# Side-chain preferences of a minibinder against N-alpha-acetyltransferase 40

The target is N-alpha-acetyltransferase 40 from an unclassified Peniophora, or possibly one domain of it.

Target sequence: MDIPRTMQGSNASYALQVAKATELTDSDRESIYSLWEANMKDFYMQSTSQPFNPTEKREELFHPDSRFIVYRSGEDLSSTLAAYSMFRFDFEEDELVVYCYELQISKEHQRQGLGRSLMKTLLALKQKWSMKKVMLTVFKANQSAISFYQSIGFTLDLYAGSPDYEDEEDYILMAHEGEELK

Starting minibinder, 65 residues: MKLLTEKEKKELIKIFKKVEKESGGKLDPKSKETLEFLKEQAKKLGKPFIEVFNAYIDFVVELEK

Predicted structure:
């Protein structure tokens, strides 16, 4: 039985929930999708590689292989969604990886260390299962996210066929192979 | 991509329980033996390795509860 964990921000407490997509309630699914849309819609609307498509995004978010790490504001059952990561354990180029599909922080809860804490948890899962790396895709236009990932030790992930900054693709892949965040 | 059916998941869980019991709770998820075993199960089912690997992770997580 997993014991719920808490995290202390500057002046707020956050309860940690780990769940598979199939364990989410309809209310959970709606709050998760809504936070993604609030943060990401404009990037997708301007993307040439990733069309904004709510139906396809919901299918991706709530795919049976999707797993969630969720922070809620407060320590009780009446808490609200503060941040989450959606990830999958995946097999890329003959290596096991933790693929971070989403890292989403509510604007009201930014700068509380939630993003770093979520990525630390993904890195711990990578270590637990002896996986090669935590990896992710990020829009080039999303410089705030790129700066954050760089600040915690992610680097450009040059893999066969992956784009870099010089390519025409509007996204890059980043990865972290280390044991600890920078 | 081919997902595991509920019947296949139940069959895998039975196999994982047997292997866990026979190992005396010492099955190492990092070991080459574990990965080869999971690849063999995926081959028998005609399913992607990652689907069987995900089922195994879920099994281990459930044991730790």
């Amino acid at each position: 039985m997993d014991i719920p964990r808490t995290m202390q921000g500057s002046n707020a407490s956050y309860a940690l929930q780990v769940a598979k997509a199939t364990e989410l309630t309809d209310s959970d699914r709606e709050s998760i999708y809504s936070l993604w849309e609030a943060n990401m819609k404009d990037f997708y609307m301007q993307s040439t590689s990733q069309p904004f498509n709510p139906t396809e995004k919901r299918e991706e978010l709530f795919h049976p292989d999707s797993r969630f790490i969720v922070y809620r504001s407060g320590e009780d059952l009446s808490s609200t969604l503060a941040a989450y990561s959606m990830f999958r354990f995946d097999f890329e180029e003959d290596e096991l990886v933790v693929y971070c599909y989403e890292l989403q922080i509510s604007k009201e809860h930014q700068r509380q260390g939630l993003g770093r804490s979520l990525m630390k948890t993904l890195l711990a899962l990578k270590q637990k299962w002896s996986m090669k790396k935590v990896m992710l895709t990020v829009f080039k236009a999303n410089q705030s996210a790129i700066s954050f990932y760089q600040s915690i030790g992610f680097t450009l992930d040059l893999y066969a066929g992956s784009p870099d900054y010089e390519d025409e693709e509007d996204y890059i892949l980043m990865a972290h192979e280390g044991e600890e965040l920078k | 991509m081919k997902l595991l059916t509920e019947k296949e998941k139940k069959e895998l869980i039975k196999i994982f329980k047997k292997v866990e019991k026979e190992s005396g709770g010492k099955l190492d998820p990092k070991s080459k033996e574990t990965l080869e075993f999971l690849k063999e199960q995926a081959k028998k089912l005609g399913k992607p390795f990652i689907e069987v690997f995900n089922a195994y992770i879920d099994f281990v997580v459930e044991l730790e509860k």

The target site combines hydrophobic residues (Phe89, Phe91, Leu96, Trp129, Met131) with charged ones (Lys20, Asp65, Arg67, Asp90, Lys128). All structures and outcomes here are computed from predicted interfaces rather than measured. Mutations are always in the binder, and each variant is compared with the parent sequence, the best design so far.

## The strand surface and its charged surroundings

Ile50→His alters a residue of the binder's third helix that rests against target Phe89, Asp90 and Phe91. The modeled complex suggests that this loosens binding. Histidine retains only Asp90, although binder Phe53 now reaches target Phe89. A polar ring probably suits this aromatic surface poorly.

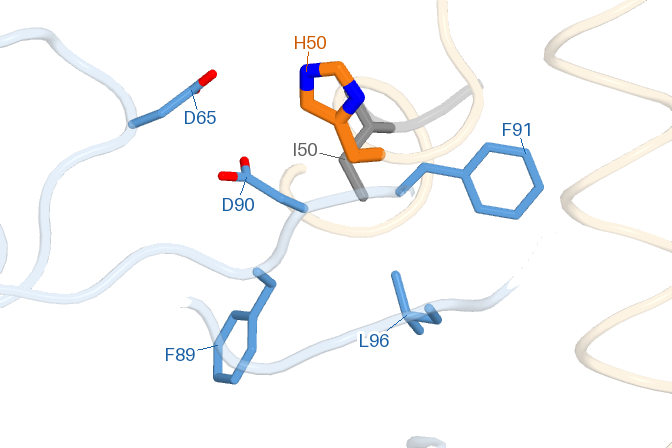
Ile50→His, with the old side chain gray, the new one orange, and target Phe89, Asp90 and Phe91 among the residues in blue. Throughout, dashed lines are the polar contacts of just the one model drawn; some don't hold up in repeat predictions, and the text doesn't count them.

Phe49→Met and Lys65→Tyr replace a ring lying against target Phe91 and a terminal residue grazing target Met1. Predicted binding is weaker than the parent's. Met49 still meets Phe91 and binder Phe53 gains target Phe89, but Tyr65 has no stable partner, and binder Asn54 loses its hydrogen bond to the Phe89 backbone. Either mutation could be responsible.

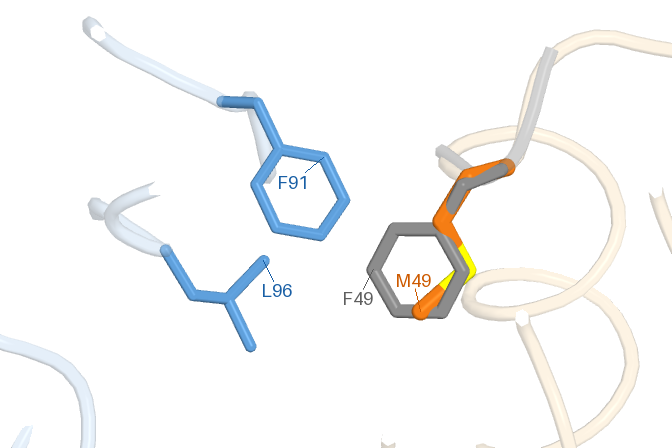
Phe49→Met beside target Phe91 and Leu96.

Lys30→Ile changes a loop residue touching target Ser130, while Asp58→Tyr replaces a third-helix carboxylate salt-bridged to target Lys20 and Arg67. The prediction is a large regression. The binder cannot be placed reliably; losing the salt bridges is a plausible cause, though neither mutation is isolated.

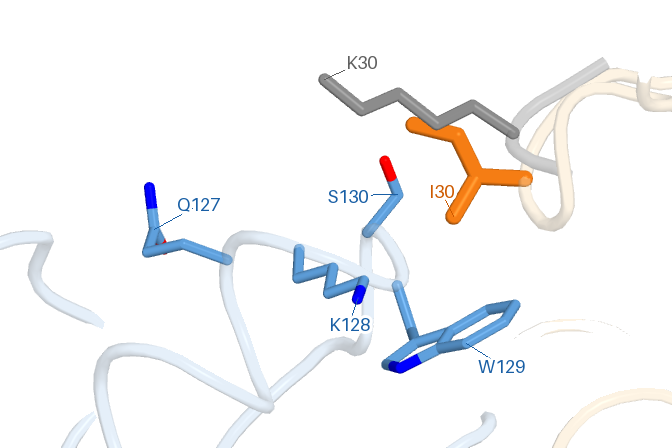
Lys30→Ile, laid onto the parent's pose, near target Trp129 and Ser130.

Leu3→Gln and Glu64→Val affect, respectively, a marginal contact with target His63, Pro64 and Asp65 and a salt bridge to target Lys128. Together they seem highly unfavorable to modeled binding. No dependable binding geometry emerges, perhaps because the charge pair secures the end of the third helix.

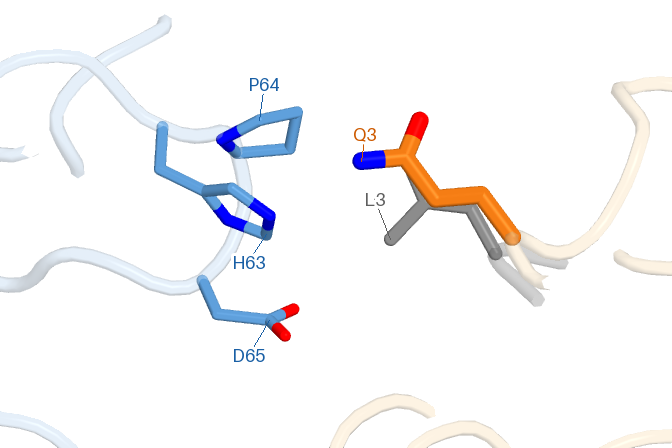
Leu3→Gln near target His63, Pro64 and Asp65.

## The hydrophobic face from Phe91 to Trp129

Phe53→Tyr adds a hydroxyl to a third-helix ring seated on target Leu96 and Met131. The computed interface is likely better, and this variant becomes the parent sequence. Tyrosine keeps the same partners, so the contacts do not explain the gain.

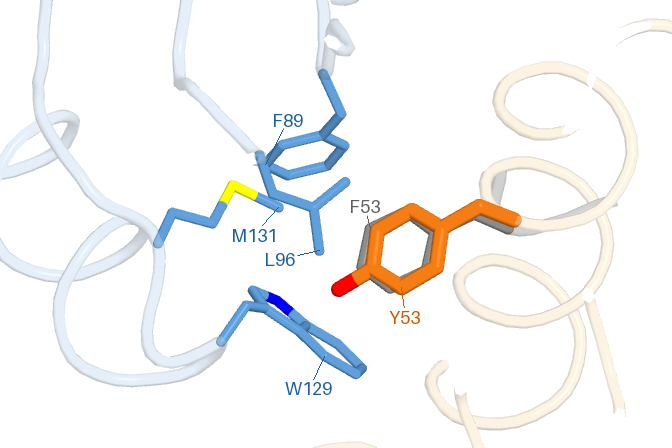
Phe53→Tyr among target Phe89, Leu96, Trp129 and Met131.

Val60→Met and Val61→Ile enlarge two residues farther along the helix, the first lying against target Trp129 and the second only brushing it. The modeled complex seems more tightly bound, and both are kept. Each relates to Trp129 as before, while binder Tyr56 now joins them. Fuller burial of the indole may outweigh two losses: binder Lys30's contact with target Ser130 and binder Asn54's bond to the target Phe89 backbone.

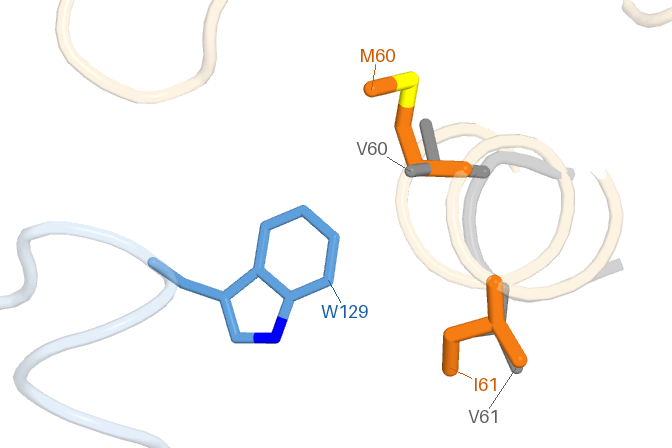
Val60→Met and Val61→Ile beside target Trp129.

Phe49→Tyr modifies the ring touching target Phe91. The model suggests essentially unchanged binding, so the parent stays. Tyr49 additionally reaches target Leu96, and hydrogen bonds form from the binder's Pro29 backbone to target Ser130, and from binder Tyr53 and Asn54 to the backbones of target Trp129 and Phe89, respectively. These extra contacts bring no evident benefit.

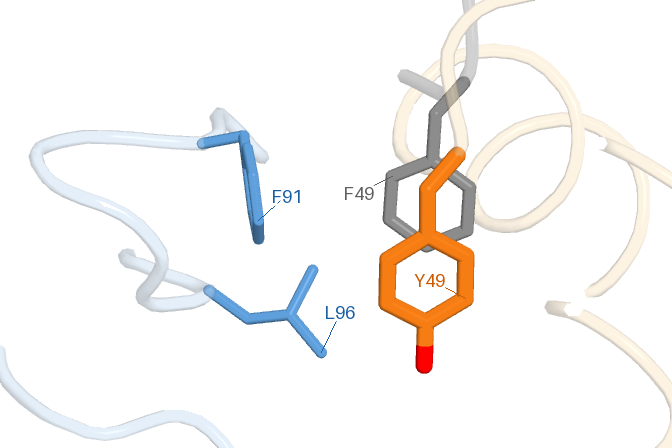
Phe49→Tyr beside target Phe91 and Leu96.

The next variant pairs Phe49→Tyr with Glu36→Asp, at a second-helix position lacking stable target contact. Predicted binding is on par with the parent's, and neither is adopted. The same extra contacts appear and Asp36 remains unengaged, suggesting that shortening this side chain matters little.

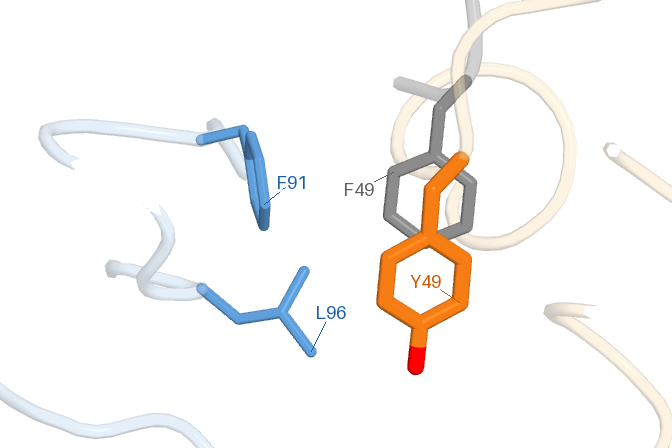
Phe49→Tyr in the double variant, with target Phe91 and Leu96.

## The edge near target Asp65

Ile50→Leu reshapes the residue against target Phe89, Asp90 and Phe91, and Glu51→Ile removes a negative charge near target Asp65. The result is a large predicted regression. Leu50 holds only Asp90, and Ile51 scarcely reaches Asp65. As with His50, the aromatic contacts vanish, suggesting that isoleucine's shape matters, although Ile51 may contribute.

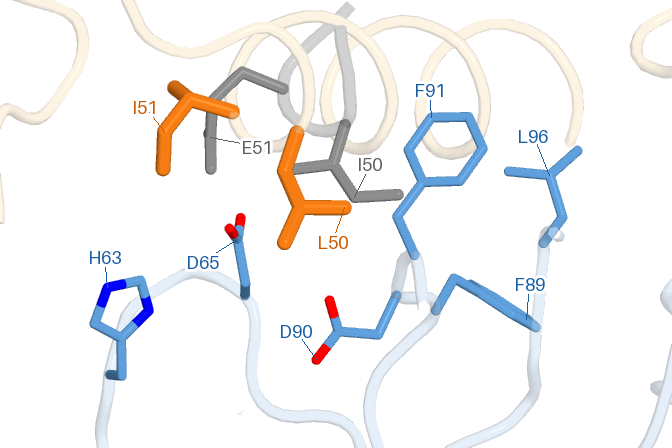
Ile50→Leu and Glu51→Ile with target Asp65, Phe89, Asp90 and Phe91.

Glu20→Tyr, at a first-helix position with no lasting target contact, accompanies Phe49→Tyr beside target Phe91 and Glu51→Gln beside target Asp65. The combination seems favorable to predicted binding, and all three enter the parent sequence. Gln51 hydrogen-bonds to Asp65, Tyr49 adds target Leu96, and Tyr20 stays unengaged. The binder's Pro29 and Tyr53 hydrogen bonds reappear, and its Lys30 bonds to the target Gln127 backbone. Since Tyr49 alone is neutral, exchanging charge repulsion for a hydrogen bond is a likely explanation, but Gln51 is never tested separately.

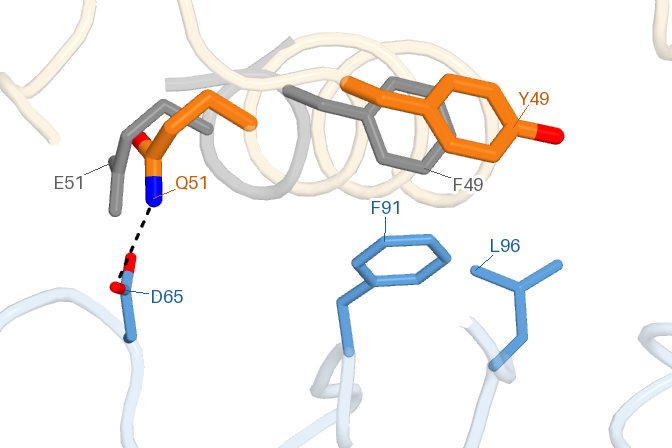
Phe49→Tyr and Glu51→Gln with target Asp65, Phe91 and Leu96.

## The central helix face and flanking loops

Pro29→Ser, Tyr49→Trp and Ile57→Leu come together. In the parent, loop residue Pro29 meets target Trp129 and Ser130, Tyr49 covers target Phe91 and Leu96, and Ile57 spans target Phe89 and Trp129. The computed interface is likely far worse. Ser29 keeps only Trp129 and Trp49 only Phe91, while Leu57 retains both partners. Binder Ile50 loses Phe89, and binder Lys30 and Tyr53 lose their hydrogen bonds, despite new packing by the binder's Leu3, Lys30 and Ile61. This suggests a shifted fit, attributable to no single mutation.

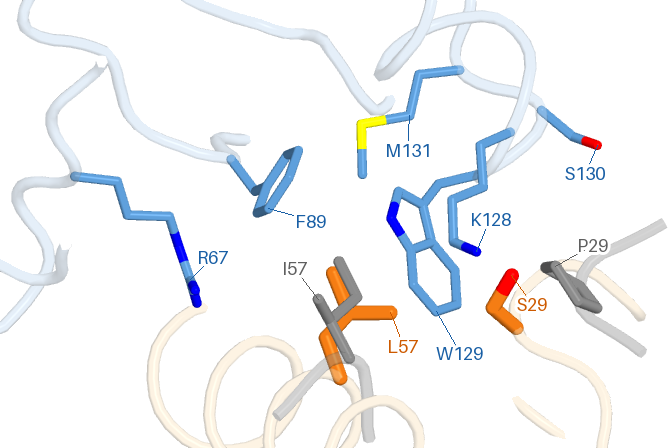
Ile57→Leu and Pro29→Ser with target Phe89, Trp129 and Ser130.

Asn54→His replaces an amide that, in this parent, hydrogen-bonds to target Arg67 and the Phe89 backbone. The modeled complex seems more loosely bound. Histidine preserves the backbone bond and touches target Asp65 but loses Arg67, so the compact amide probably serves both partners better.

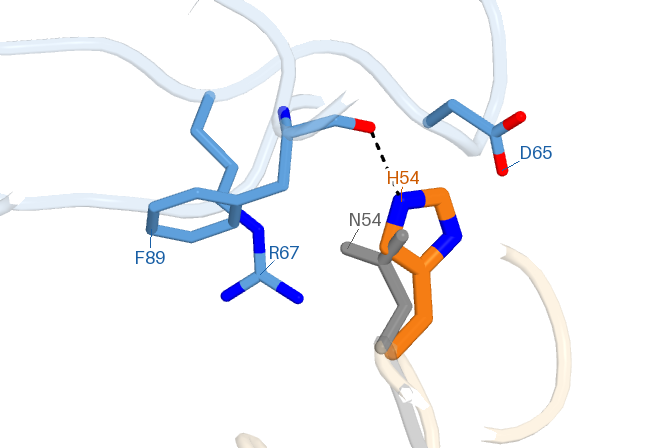
Asn54→His with target Asp65, Arg67 and Phe89.

Asp58→Phe substitutes a ring for the carboxylate paired with target Lys20 and Arg67. Modeling suggests that this greatly loosens binding, leaving the binder's position uncertain. The single mutation supports the inference that these basic residues need an acidic partner.

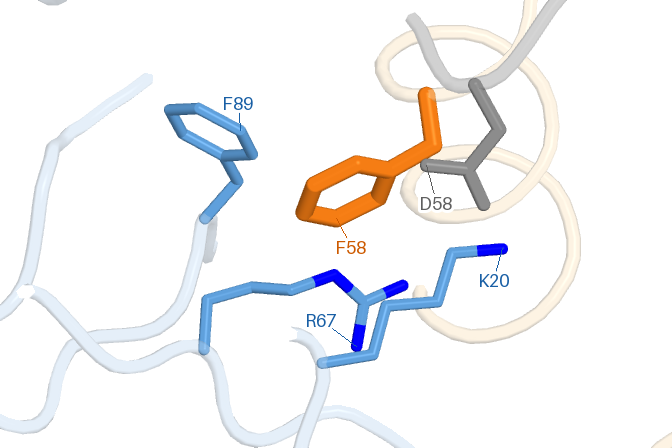
Asp58→Phe near target Lys20, Arg67 and Phe89.

Lys2→Glu and Leu27→Phe alter loop residues without persistent target contacts. Predicted binding is stronger than the parent's, and both are carried forward. Neither new residue engages the target, so the contacts leave this gain unexplained.

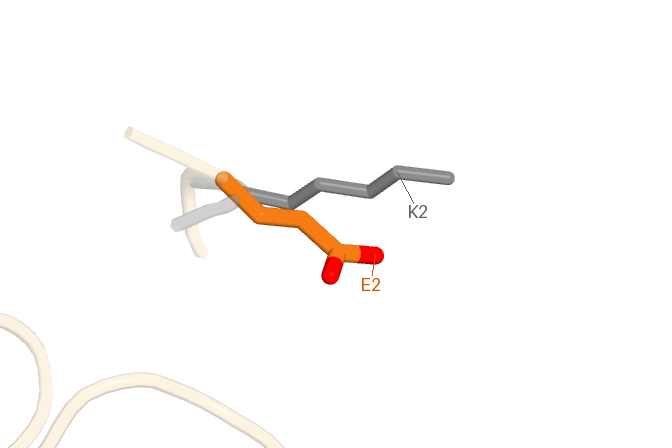
Lys2→Glu, with no target residue close enough to draw.

Pro29→Ser, beside target Trp129 and Ser130, is now paired with Asn54→Asp, at the amide linking target Arg67 and Phe89. The prediction is a regression from the parent. Ser29 keeps proline's contacts and adds hydrogen bonds to Ser130 and the target Lys128 backbone; Asp54 forms a salt bridge with Arg67 but loses Phe89. Aspartate's inability to donate a side-chain hydrogen bond, or a more flexible loop, may outweigh the additions.

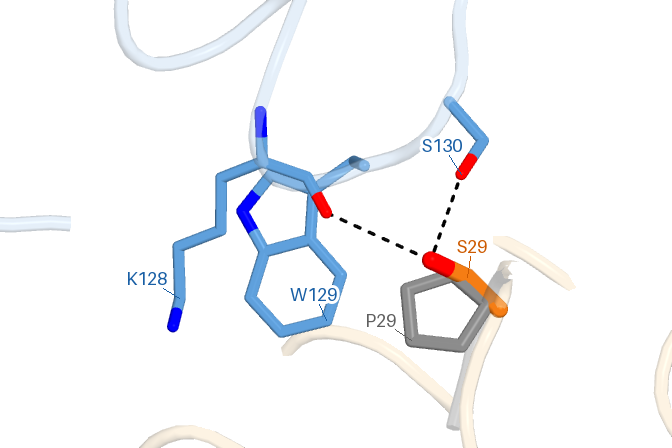
Pro29→Ser with target Lys128, Trp129 and Ser130.

Ile50→Val shortens the residue on target Phe89, Asp90 and Phe91, Asp58→Arg reverses the charge facing target Lys20 and Arg67, and Glu64→Leu removes the partner of target Lys128. The set seems highly unfavorable to predicted binding. No trustworthy placement results, plausibly because charge complementarity is lost, though the effects cannot be separated.

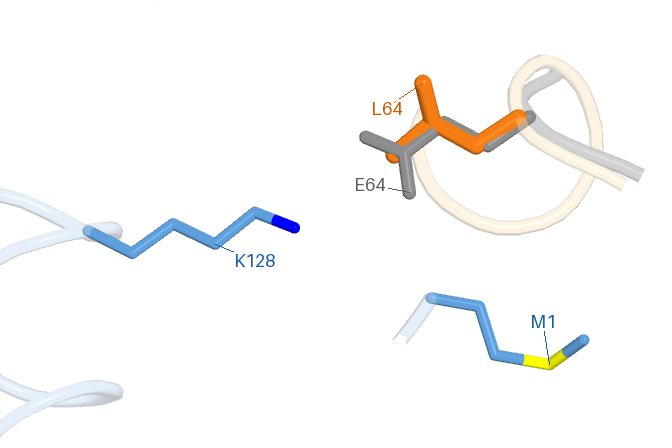
Glu64→Leu, laid onto the parent's pose, near target Met1 and Lys128.

## The interface as a whole

The best design carries Lys2→Glu, Glu20→Tyr, Leu27→Phe, Phe49→Tyr, Glu51→Gln, Phe53→Tyr, Val60→Met and Val61→Ile. Its interface is confidently modeled, and its predicted binding is far better than the starting design's.

Final sequence: MELLTEKEKKELIKIFKKVYKESGGKFDPKSKETLEFLKEQAKKLGKPYIQVYNAYIDFMIELEK

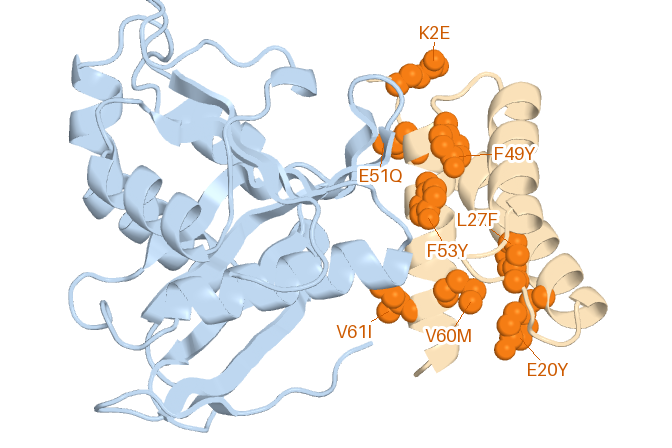
The final complex, with the target pale blue, the binder pale orange and side chains that differ from the start as orange spheres.

The predictions favor an interface carried by the binder's third helix. Its hydrophobic face places isoleucine at 50 against target Phe89 and Phe91, tyrosine at 53 against target Leu96 and Met131, and phenylalanine or tyrosine at 49. Binder Pro29, Tyr56, Ile57 and Met60 surround target Trp129. The favored polar residues are asparagine at 54 for target Arg67 and the Phe89 backbone, aspartate at 58 for target Lys20 and Arg67 and, on evidence from combined mutations only, glutamine at 51 for target Asp65 and glutamate at 64 for target Lys128.

The models disfavor replacing binder Ile50, Asn54 or Asp58 with any residue tried. Serine at 29, methionine or tryptophan at 49 and hydrophobic residues at 64 also appear best avoided, although each is seen only alongside other mutations.